Fitting a nanobody to the toxin HigB-2

A hydrophobic surface bordered by charges poses a double problem: a binder must cover the nonpolar atoms without leaving polar groups buried and unpaired. The site studied here, on the toxin HigB-2 from Enterobacterales, was such a surface, built mainly from helices and strands. Every structure and every effect on binding described below came from computation, not experiment.

The target sequence was: MEYLEFIETSVFTRECKKLLTDDEYKEFQSYLLTDPEAGAVIVGTGGCRKIRWAKQDTGKSSGVRAIYYYYSTAGKLYLLLLYSKSEKDSLTNAEKAQLKAVVAGFKE

The starting nanobody, 116 residues long, was: EVQLVESGGGLVQAGGSLRLFCAASGFTLSNAVVAWLRQAPGKRREWVALIANADFLAYADSVKDRFTISRDNAKNTVSLQMNSLKPEDTAIYFCARVDTLGYDLWGQGTQVTVSS

Modelled complex:
Amino acid sequence: MEYLEFIETSVFTRECKKLLTDDEYKEFQSYLLTDPEAGAVIVGTGGCRKIRWAKQDTGKSSGVRAIYYYYSTAGKLYLLLLYSKSEKDSLTNAEKAQLKAVVAGFKE
Amino acid sequence: EVQLVESGGGLVQAGGSLRLFCAASGFTLSNAVVAWLRQAPGKRREWVALIANADFLAYADSVKDRFTISRDNAKNTVSLQMNSLKPEDTAIYFCARVDTLGYDLWGQGTQVTVSS
Repeated sequence: MEYLEFIETSVFTRECKKLLTDDEYKEFQSYLLTDPEAGAVIVGTGGCRKIRWAKQDTGKSSGVRAIYYYYSTAGKLYLLLLYSKSEKDSLTNAEKAQLKAVVAGFKE
Repeated sequence: EVQLVESGGGLVQAGGSLRLFCAASGFTLSNAVVAWLRQAPGKRREWVALIANADFLAYADSVKDRFTISRDNAKNTVSLQMNSLKPEDTAIYFCARVDTLGYDLWGQGTQVTVSS
């Protein structure tokens, strides 16, 4: 696997600190480094992917959902959103369109 | 007509700060995805920062923790606060609007020069 640069949005960083331990986040990054296309493509987002990730934290929480974009030709992975299922079930059409515009912005 | 106009560029010593502004006319920035990009001499234009809304900000690693993008809806502007500037930040800085098809509106750019 070639080098992969991880870029976090501000909302991802904030939610990551709430929802994952440092060790859980390192494991998540390592998994994406080995298989950056593991997440399912979300129709209408210009290629964003959703992946479910199990927390090592105890009992009270379901796993988390991460939304990311893998820009393979640039060797970059953009970590866009992170949330628990209890906070959010799915993306709205407006959110998907916003992600599509954001992804277009990363591509120059 | 629809325009973006950058301002705030100039000459600054390494370690210094500048604030760039991107003013929109003919449309409202509050619903737009806006990016800052830069192009150094002999280099490809590179993405620097992006704002979709107040909580959805992203930065290139080379500028993270030194640059801050923000939007002022009352003034219909996006700004880029640039701190701890380095000579390698020298470039023409552009703001641009992004839609689902790509960059559809560009400013003319503003020169930032960081001397050692």

Numbering runs sequentially along each chain and follows no antibody scheme. Target residues are always marked as such, and all others belong to the nanobody. In the starting model, CDR2 lay against target residues T9 to R14 and reached a cluster of leucines, while CDR3 met the target's C-terminal end. Each trial was compared with the baseline, meaning the best design up to that point.

Trial 1 combined L101→P and G102→V in CDR3. L101 had no lasting contact with the target, and G102 only grazed target A104. Predicted affinity decreased sharply, and the pair was dropped. The variant could not be placed on the target with confidence. Proline and valine both restrict the backbone and may have distorted the loop, though their effects could not be separated.

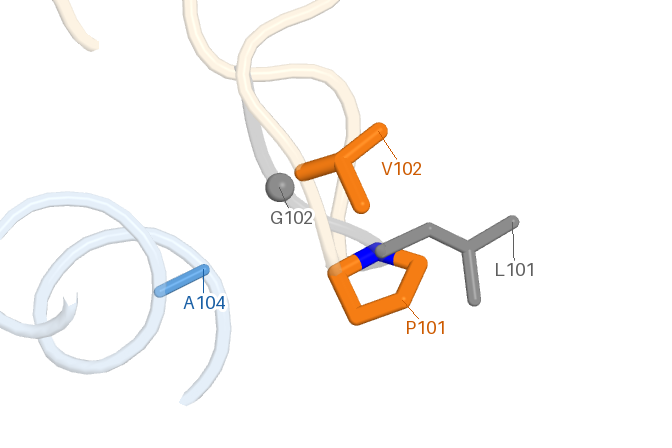
L101→P and G102→V near target A104, with old side chains gray, new ones orange and target residues blue. These views use one predicted model apiece and draw its polar contacts as dashes; only those that persist from model to model count as bonds in the text.

Trial 2 made the swap A52→M in CDR2, where alanine rested against target Q98. This was computed to be favorable, and M52 joined the baseline. Methionine kept that contact and reached target V102, while framework W106 gained contact with target E108. The longer, flexible side chain probably filled space along the helix that a methyl group had left empty.

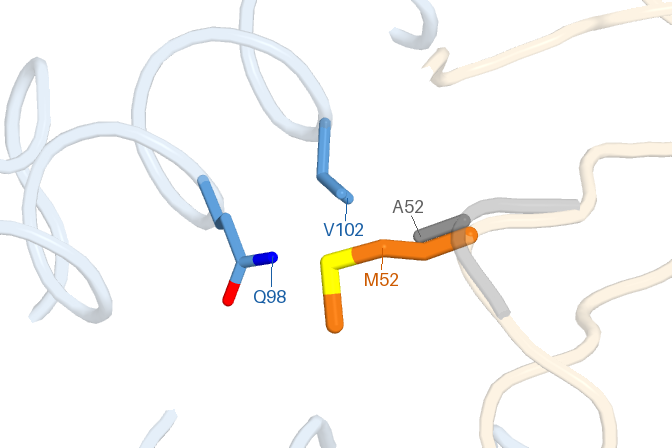
A52→M beside target Q98 and V102.

Trial 3 paired D55→L with Y103→Q. D55 formed a salt bridge with target R14 and backbone-mediated hydrogen bonds with target S10 and V11. Y103, in CDR3, lay against target G105 and E108 and hydrogen-bonded to that glycine's backbone. The pair was computed to be strongly unfavorable and was discarded. No reliable binding pose emerged. Leucine cannot form a salt bridge and glutamine lacks a ring, so either loss could have mattered.

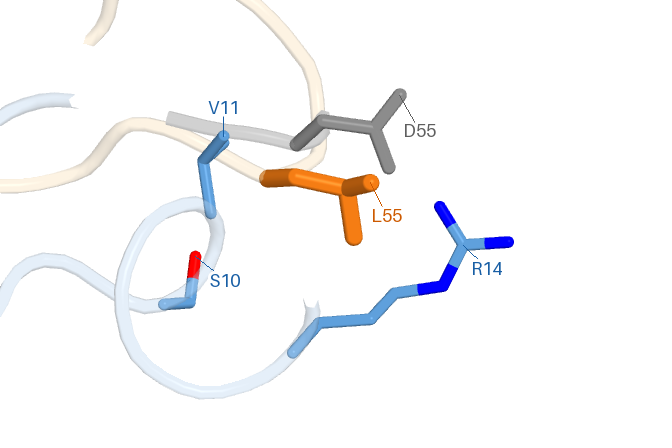
D55→L with target S10, V11 and R14.

In trial 4, L57→I came with D99→T. L57 leaned on target S10 and hydrogen-bonded to it through the backbone, whereas D99 only brushed target A101 and A104. Predicted affinity increased, and both swaps were carried forward. I57 kept the hydrogen bonds but lost the packing, and T99 remained marginal, so the contacts did not explain the gain. Isoleucine's preference for an extended backbone or the removal of a charge might have helped, but neither swap was tested alone.

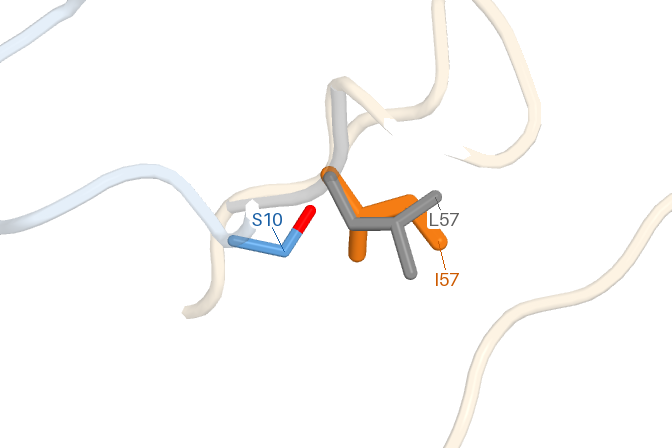
L57→I next to target S10.

Trial 5 tried Y103→N, replacing the tyrosine that covered target G105 and E108. The swap was computed to be unfavorable and was not kept. Asparagine hardly reached either residue, and the hydrogen bond disappeared. So did a salt bridge that framework R45 made with target E108 in the baseline, which suggested a looser fit along this edge.

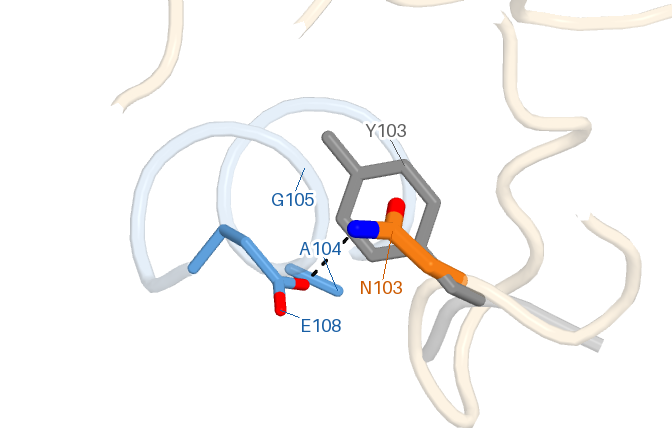
Y103→N near target A104, G105 and E108.

Trial 6 introduced L50→F and F56→L in CDR2. L50 touched target V102, and F56 nestled among target T9, L80, L81, L99 and V102. With both changes, predicted affinity decreased, so the baseline stood. F50 added contact with target F106, but L56 retained only target T9, and A58 lost its own contact with target F106. Leucine seemed too short for the hydrophobic pocket, although this pair could not show which swap was responsible.

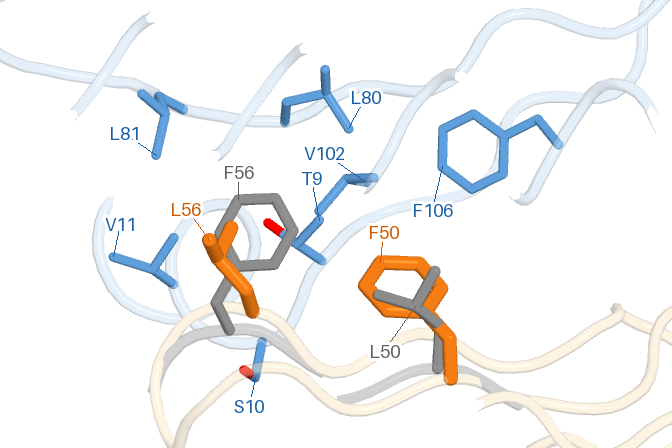
L50→F and F56→L among target T9, L80, L81, V102 and F106.

Trial 7 coupled F56→I, in the same pocket, with T100→M, where threonine lay against target A97 and K100. A large decrease in predicted affinity followed, and neither swap was retained. M100 preserved the threonine's contacts, while I56 touched target T9 and V102 but none of the leucines. Lost pocket filling was a plausible cause, though a cost from methionine could not be excluded.

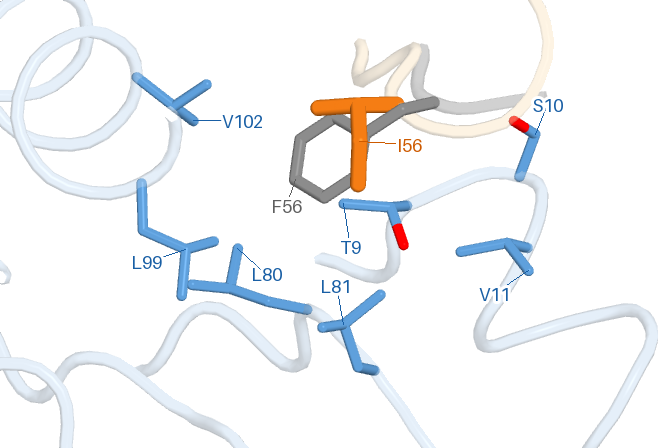
F56→I with target T9, L80, L81, L99 and V102.

Trial 8 tested V33→I in CDR1, where valine sat against target V102. Predicted affinity was essentially unchanged, and valine stayed. Isoleucine only skimmed target Q98, A101 and V102, while A58 picked up target T9. The extra carbon apparently found no useful space to fill.

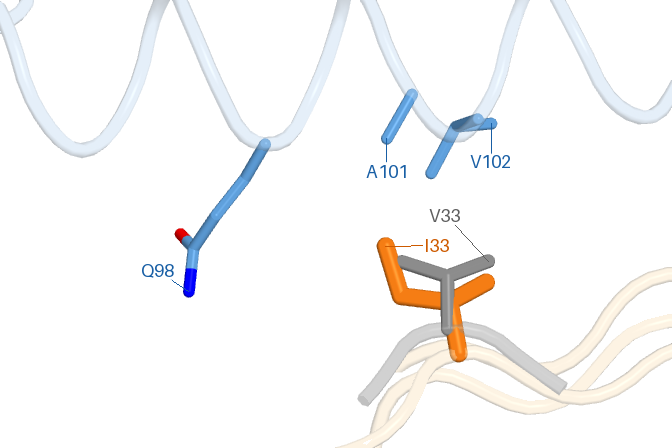
V33→I near target Q98, A101 and V102.

Trial 9 combined F56→Y, at the leucine-lined pocket, with G102→K, at the glycine that skirted target A104. The combination was computed to be highly unfavorable and was set aside. The model gave no trustworthy pose. Burying a hydroxyl among leucines can be costly, as can replacing a loop glycine, and either could account for the result.

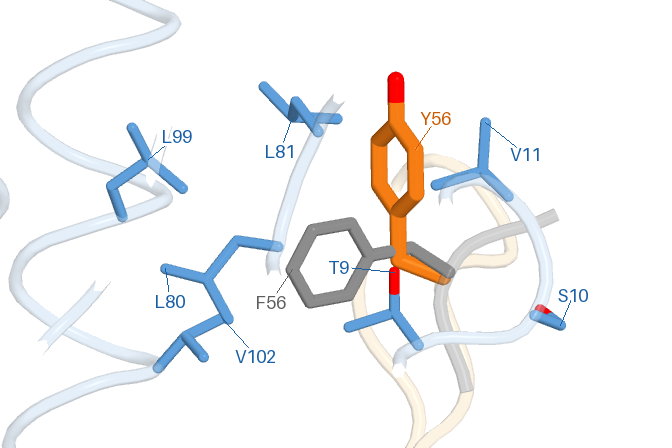
F56→Y, laid onto the earlier design's pose, with target T9, L80, L81, L99 and V102.

Trial 10 made the swap L50→G, removing the side chain that met target V102. Predicted affinity decreased steeply, and leucine was retained. Glycine made no persistent contact. Despite some new contacts elsewhere, framework W47 lost target Y78 and A58 lost target F106. The swap probably opened a cavity and unsettled the neighboring hydrophobic packing.

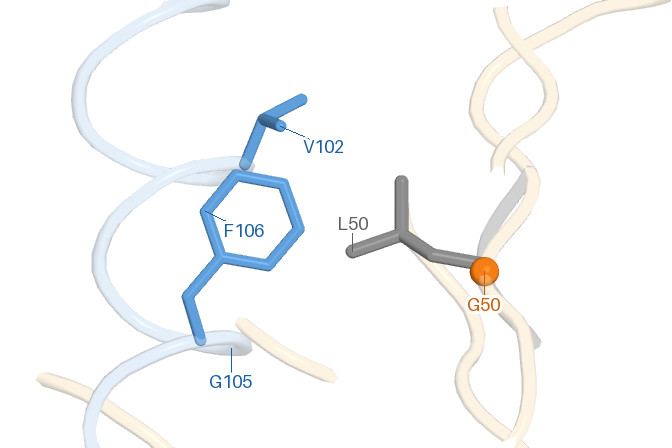
L50→G facing target V102, G105 and F106.

In trial 11, Y103→L put an aliphatic side chain in place of the ring over target G105 and E108. This was computed to be unfavorable, so tyrosine stayed. Leucine still touched target E108 but lost both the packing and the hydrogen bond at target G105. Hydrophobic bulk alone did not seem to replace what tyrosine supplied.

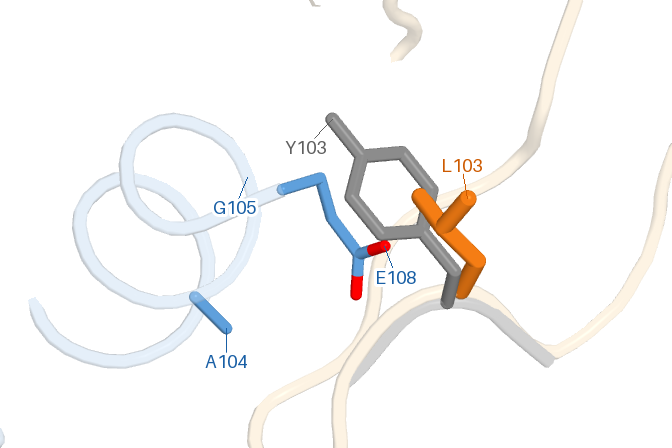
Y103→L near target A104, G105 and E108.

Trial 12 joined T100→W to Y103→Q, changing the residues that lay on target A97 and K100 and on target G105 and E108, respectively. Predicted affinity decreased greatly, and the baseline was kept. W100 touched only target K100, and Q103 traded the tyrosine's contacts for a hydrogen bond to the backbone of target K107. Framework L37 and R45 both lost target E108. The pair may have displaced this edge of the interface, with each swap's share unknown.

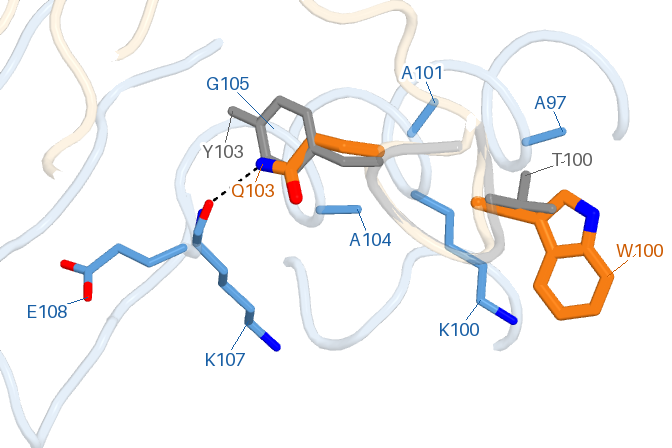
T100→W and Y103→Q with target A97, K100, G105, K107 and E108.

Trial 13 applied L50→F alone, at the leucine resting on target V102. It was computed to be strongly unfavorable and was not adopted. The ring met target G105 and F106 instead, while W47, A58 and V98 lost target I7, F106 and G105, respectively. Phenylalanine probably crowded its neighbors. The milder predicted loss in trial 6 hinted that a smaller residue at 56 had eased that crowding.

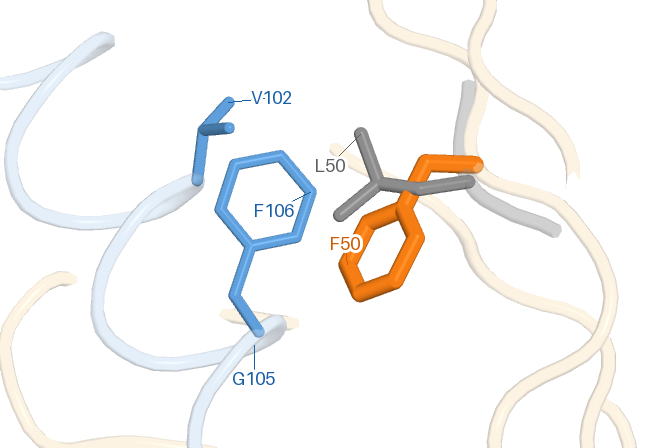
L50→F against target V102, G105 and F106.

Trial 14 examined V98→M in CDR3, where valine fitted against target A104 and G105. The result was a large decrease in predicted affinity, and valine remained. Methionine shifted to target V102 and G105, L37 and R45 lost target E108, and W47 lost target Y78. Those small target residues allowed a close approach, which a longer side chain may have prevented.

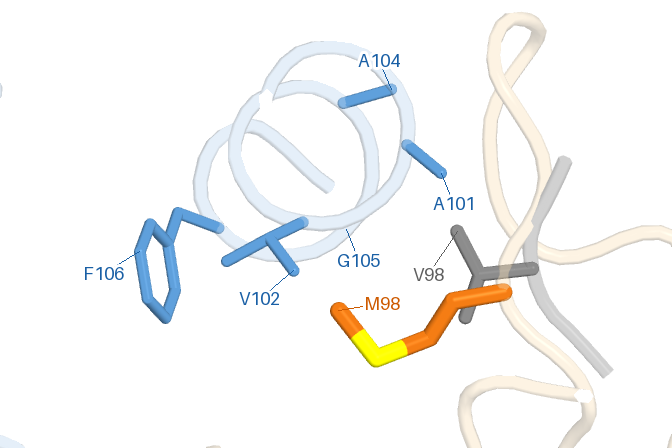
V98→M beside target V102, A104 and G105.

Trial 15 paired Y59→F in CDR2 with Y103→G. Y59 only brushed target I7, while Y103 held target G105 and E108. The pair was computed to be about neutral and was not carried forward. F59 stayed peripheral, G103 made a backbone hydrogen bond to target E108, and L50 and A58 gained contacts. The tyrosine ring at 103 was therefore not indispensable. Glycine's flexibility may have allowed a compensating arrangement that asparagine and leucine could not reach, or F59 may have offset a loss.

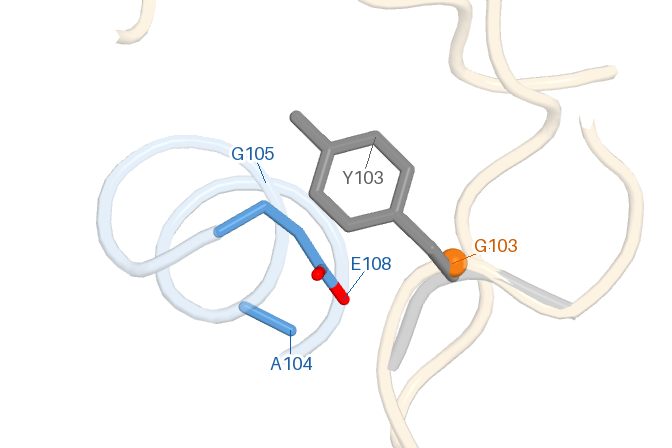
Y103→G near target A104, G105 and E108.

Trial 16 tested G102→N, at the glycine in glancing contact with target A104. Predicted affinity decreased sharply, and glycine was kept. Asparagine touched the target just as lightly, so the contacts offered no explanation. The loop may have needed backbone angles or tight spacing that suit glycine, which would also fit trials 1 and 9.

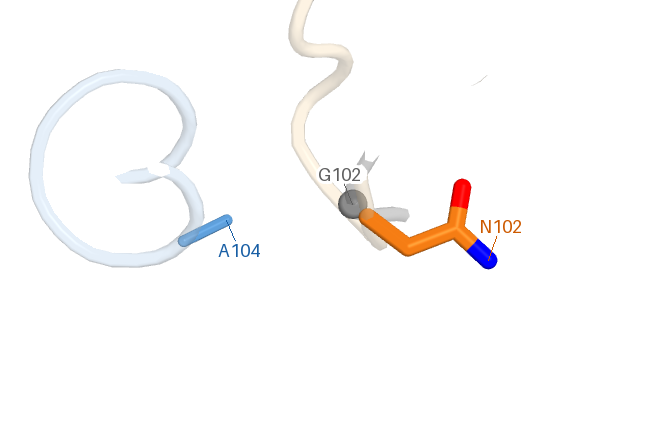
G102→N near target A104.

Trial 17 made the swap A54→L in CDR2, where alanine scarcely reached target S10. It was computed to be unfavorable, and alanine stayed. Leucine was equally peripheral, and L50 and A58 even gained contacts, leaving the loss unexplained. A larger nonpolar group may simply have been left exposed to water.

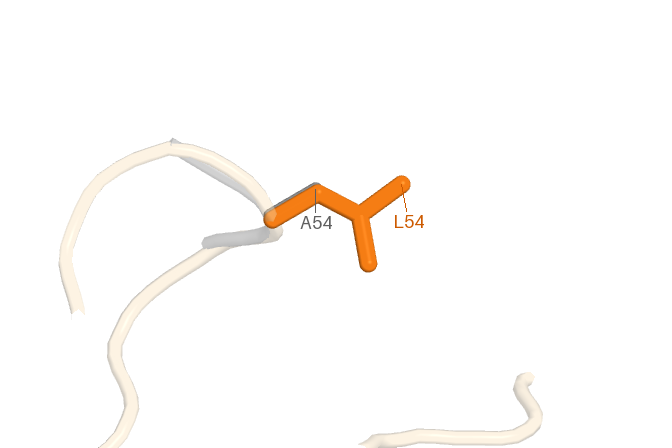
A54→L, with no target residue close enough to be drawn.

Trial 18 tried M52→H, at the methionine that by then rested only on target Q98. Predicted affinity barely moved, and methionine was retained. Histidine kept the contact and added a hydrogen bond to target Q98, while F56 lost target L80. The gains and losses may have cancelled, especially since a new hydrogen bond must repay the cost of shedding water.

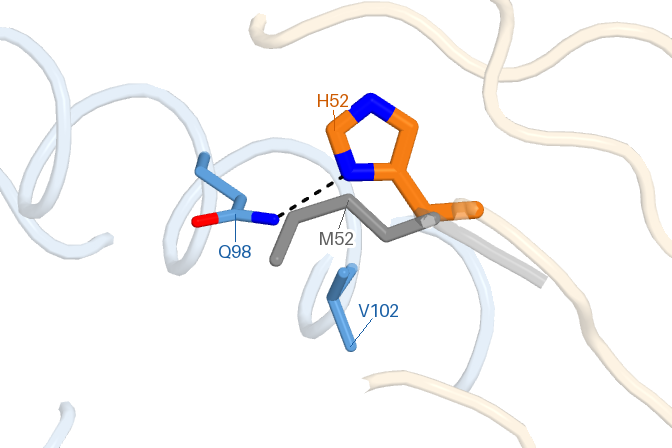
M52→H beside target Q98 and V102.

The best design overall was the baseline from trial 4, carrying A52→M, L57→I and D99→T. Its predicted affinity was far higher than that of the start, and its interface was modelled with confidence.

Its sequence was: EVQLVESGGGLVQAGGSLRLFCAASGFTLSNAVVAWLRQAPGKRREWVALIMNADFIAYADSVKDRFTISRDNAKNTVSLQMNSLKPEDTAIYFCARVTTLGYDLWGQGTQVTVSS

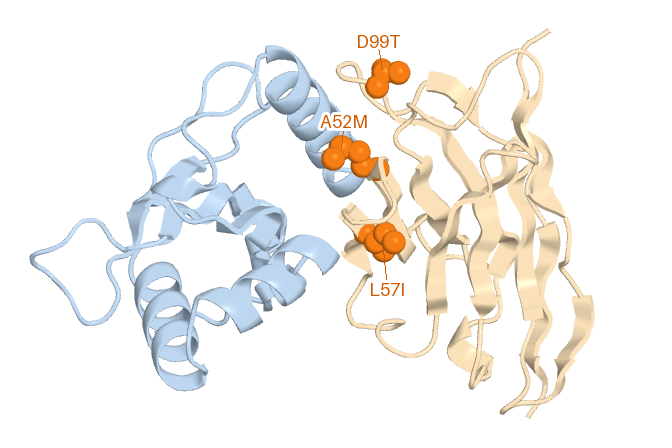
The final complex, with the target pale blue, the binder pale orange and the side chains that differ from the start as orange spheres.

Taken together, the predictions favored a closely fitted hydrophobic center. F56 filled the pocket of target L80, L81, L99 and V102, and every variant replacing it fared worse, although each carried a second swap. Position 50 favored leucine against target V102 over either glycine or phenylalanine, and position 98 favored compact valine against target A104 and G105. W47 and A58 covered target F106, while position 52 accepted methionine or histidine beside target Q98, with methionine computed to improve on alanine.

Around that center, the favored design paired an acidic D55 with target R14, held target S10 and V11 through backbone hydrogen bonds at 55 and 57, and paired R45 with target E108. It also carried I57 and T99, which were supported only as a pair. At 103, tyrosine was preferred to asparagine or leucine, though glycine was tolerated alongside F59. The predictions argued against replacing G102 and against adding bulk at 50, 54 or 98, and probably at 100.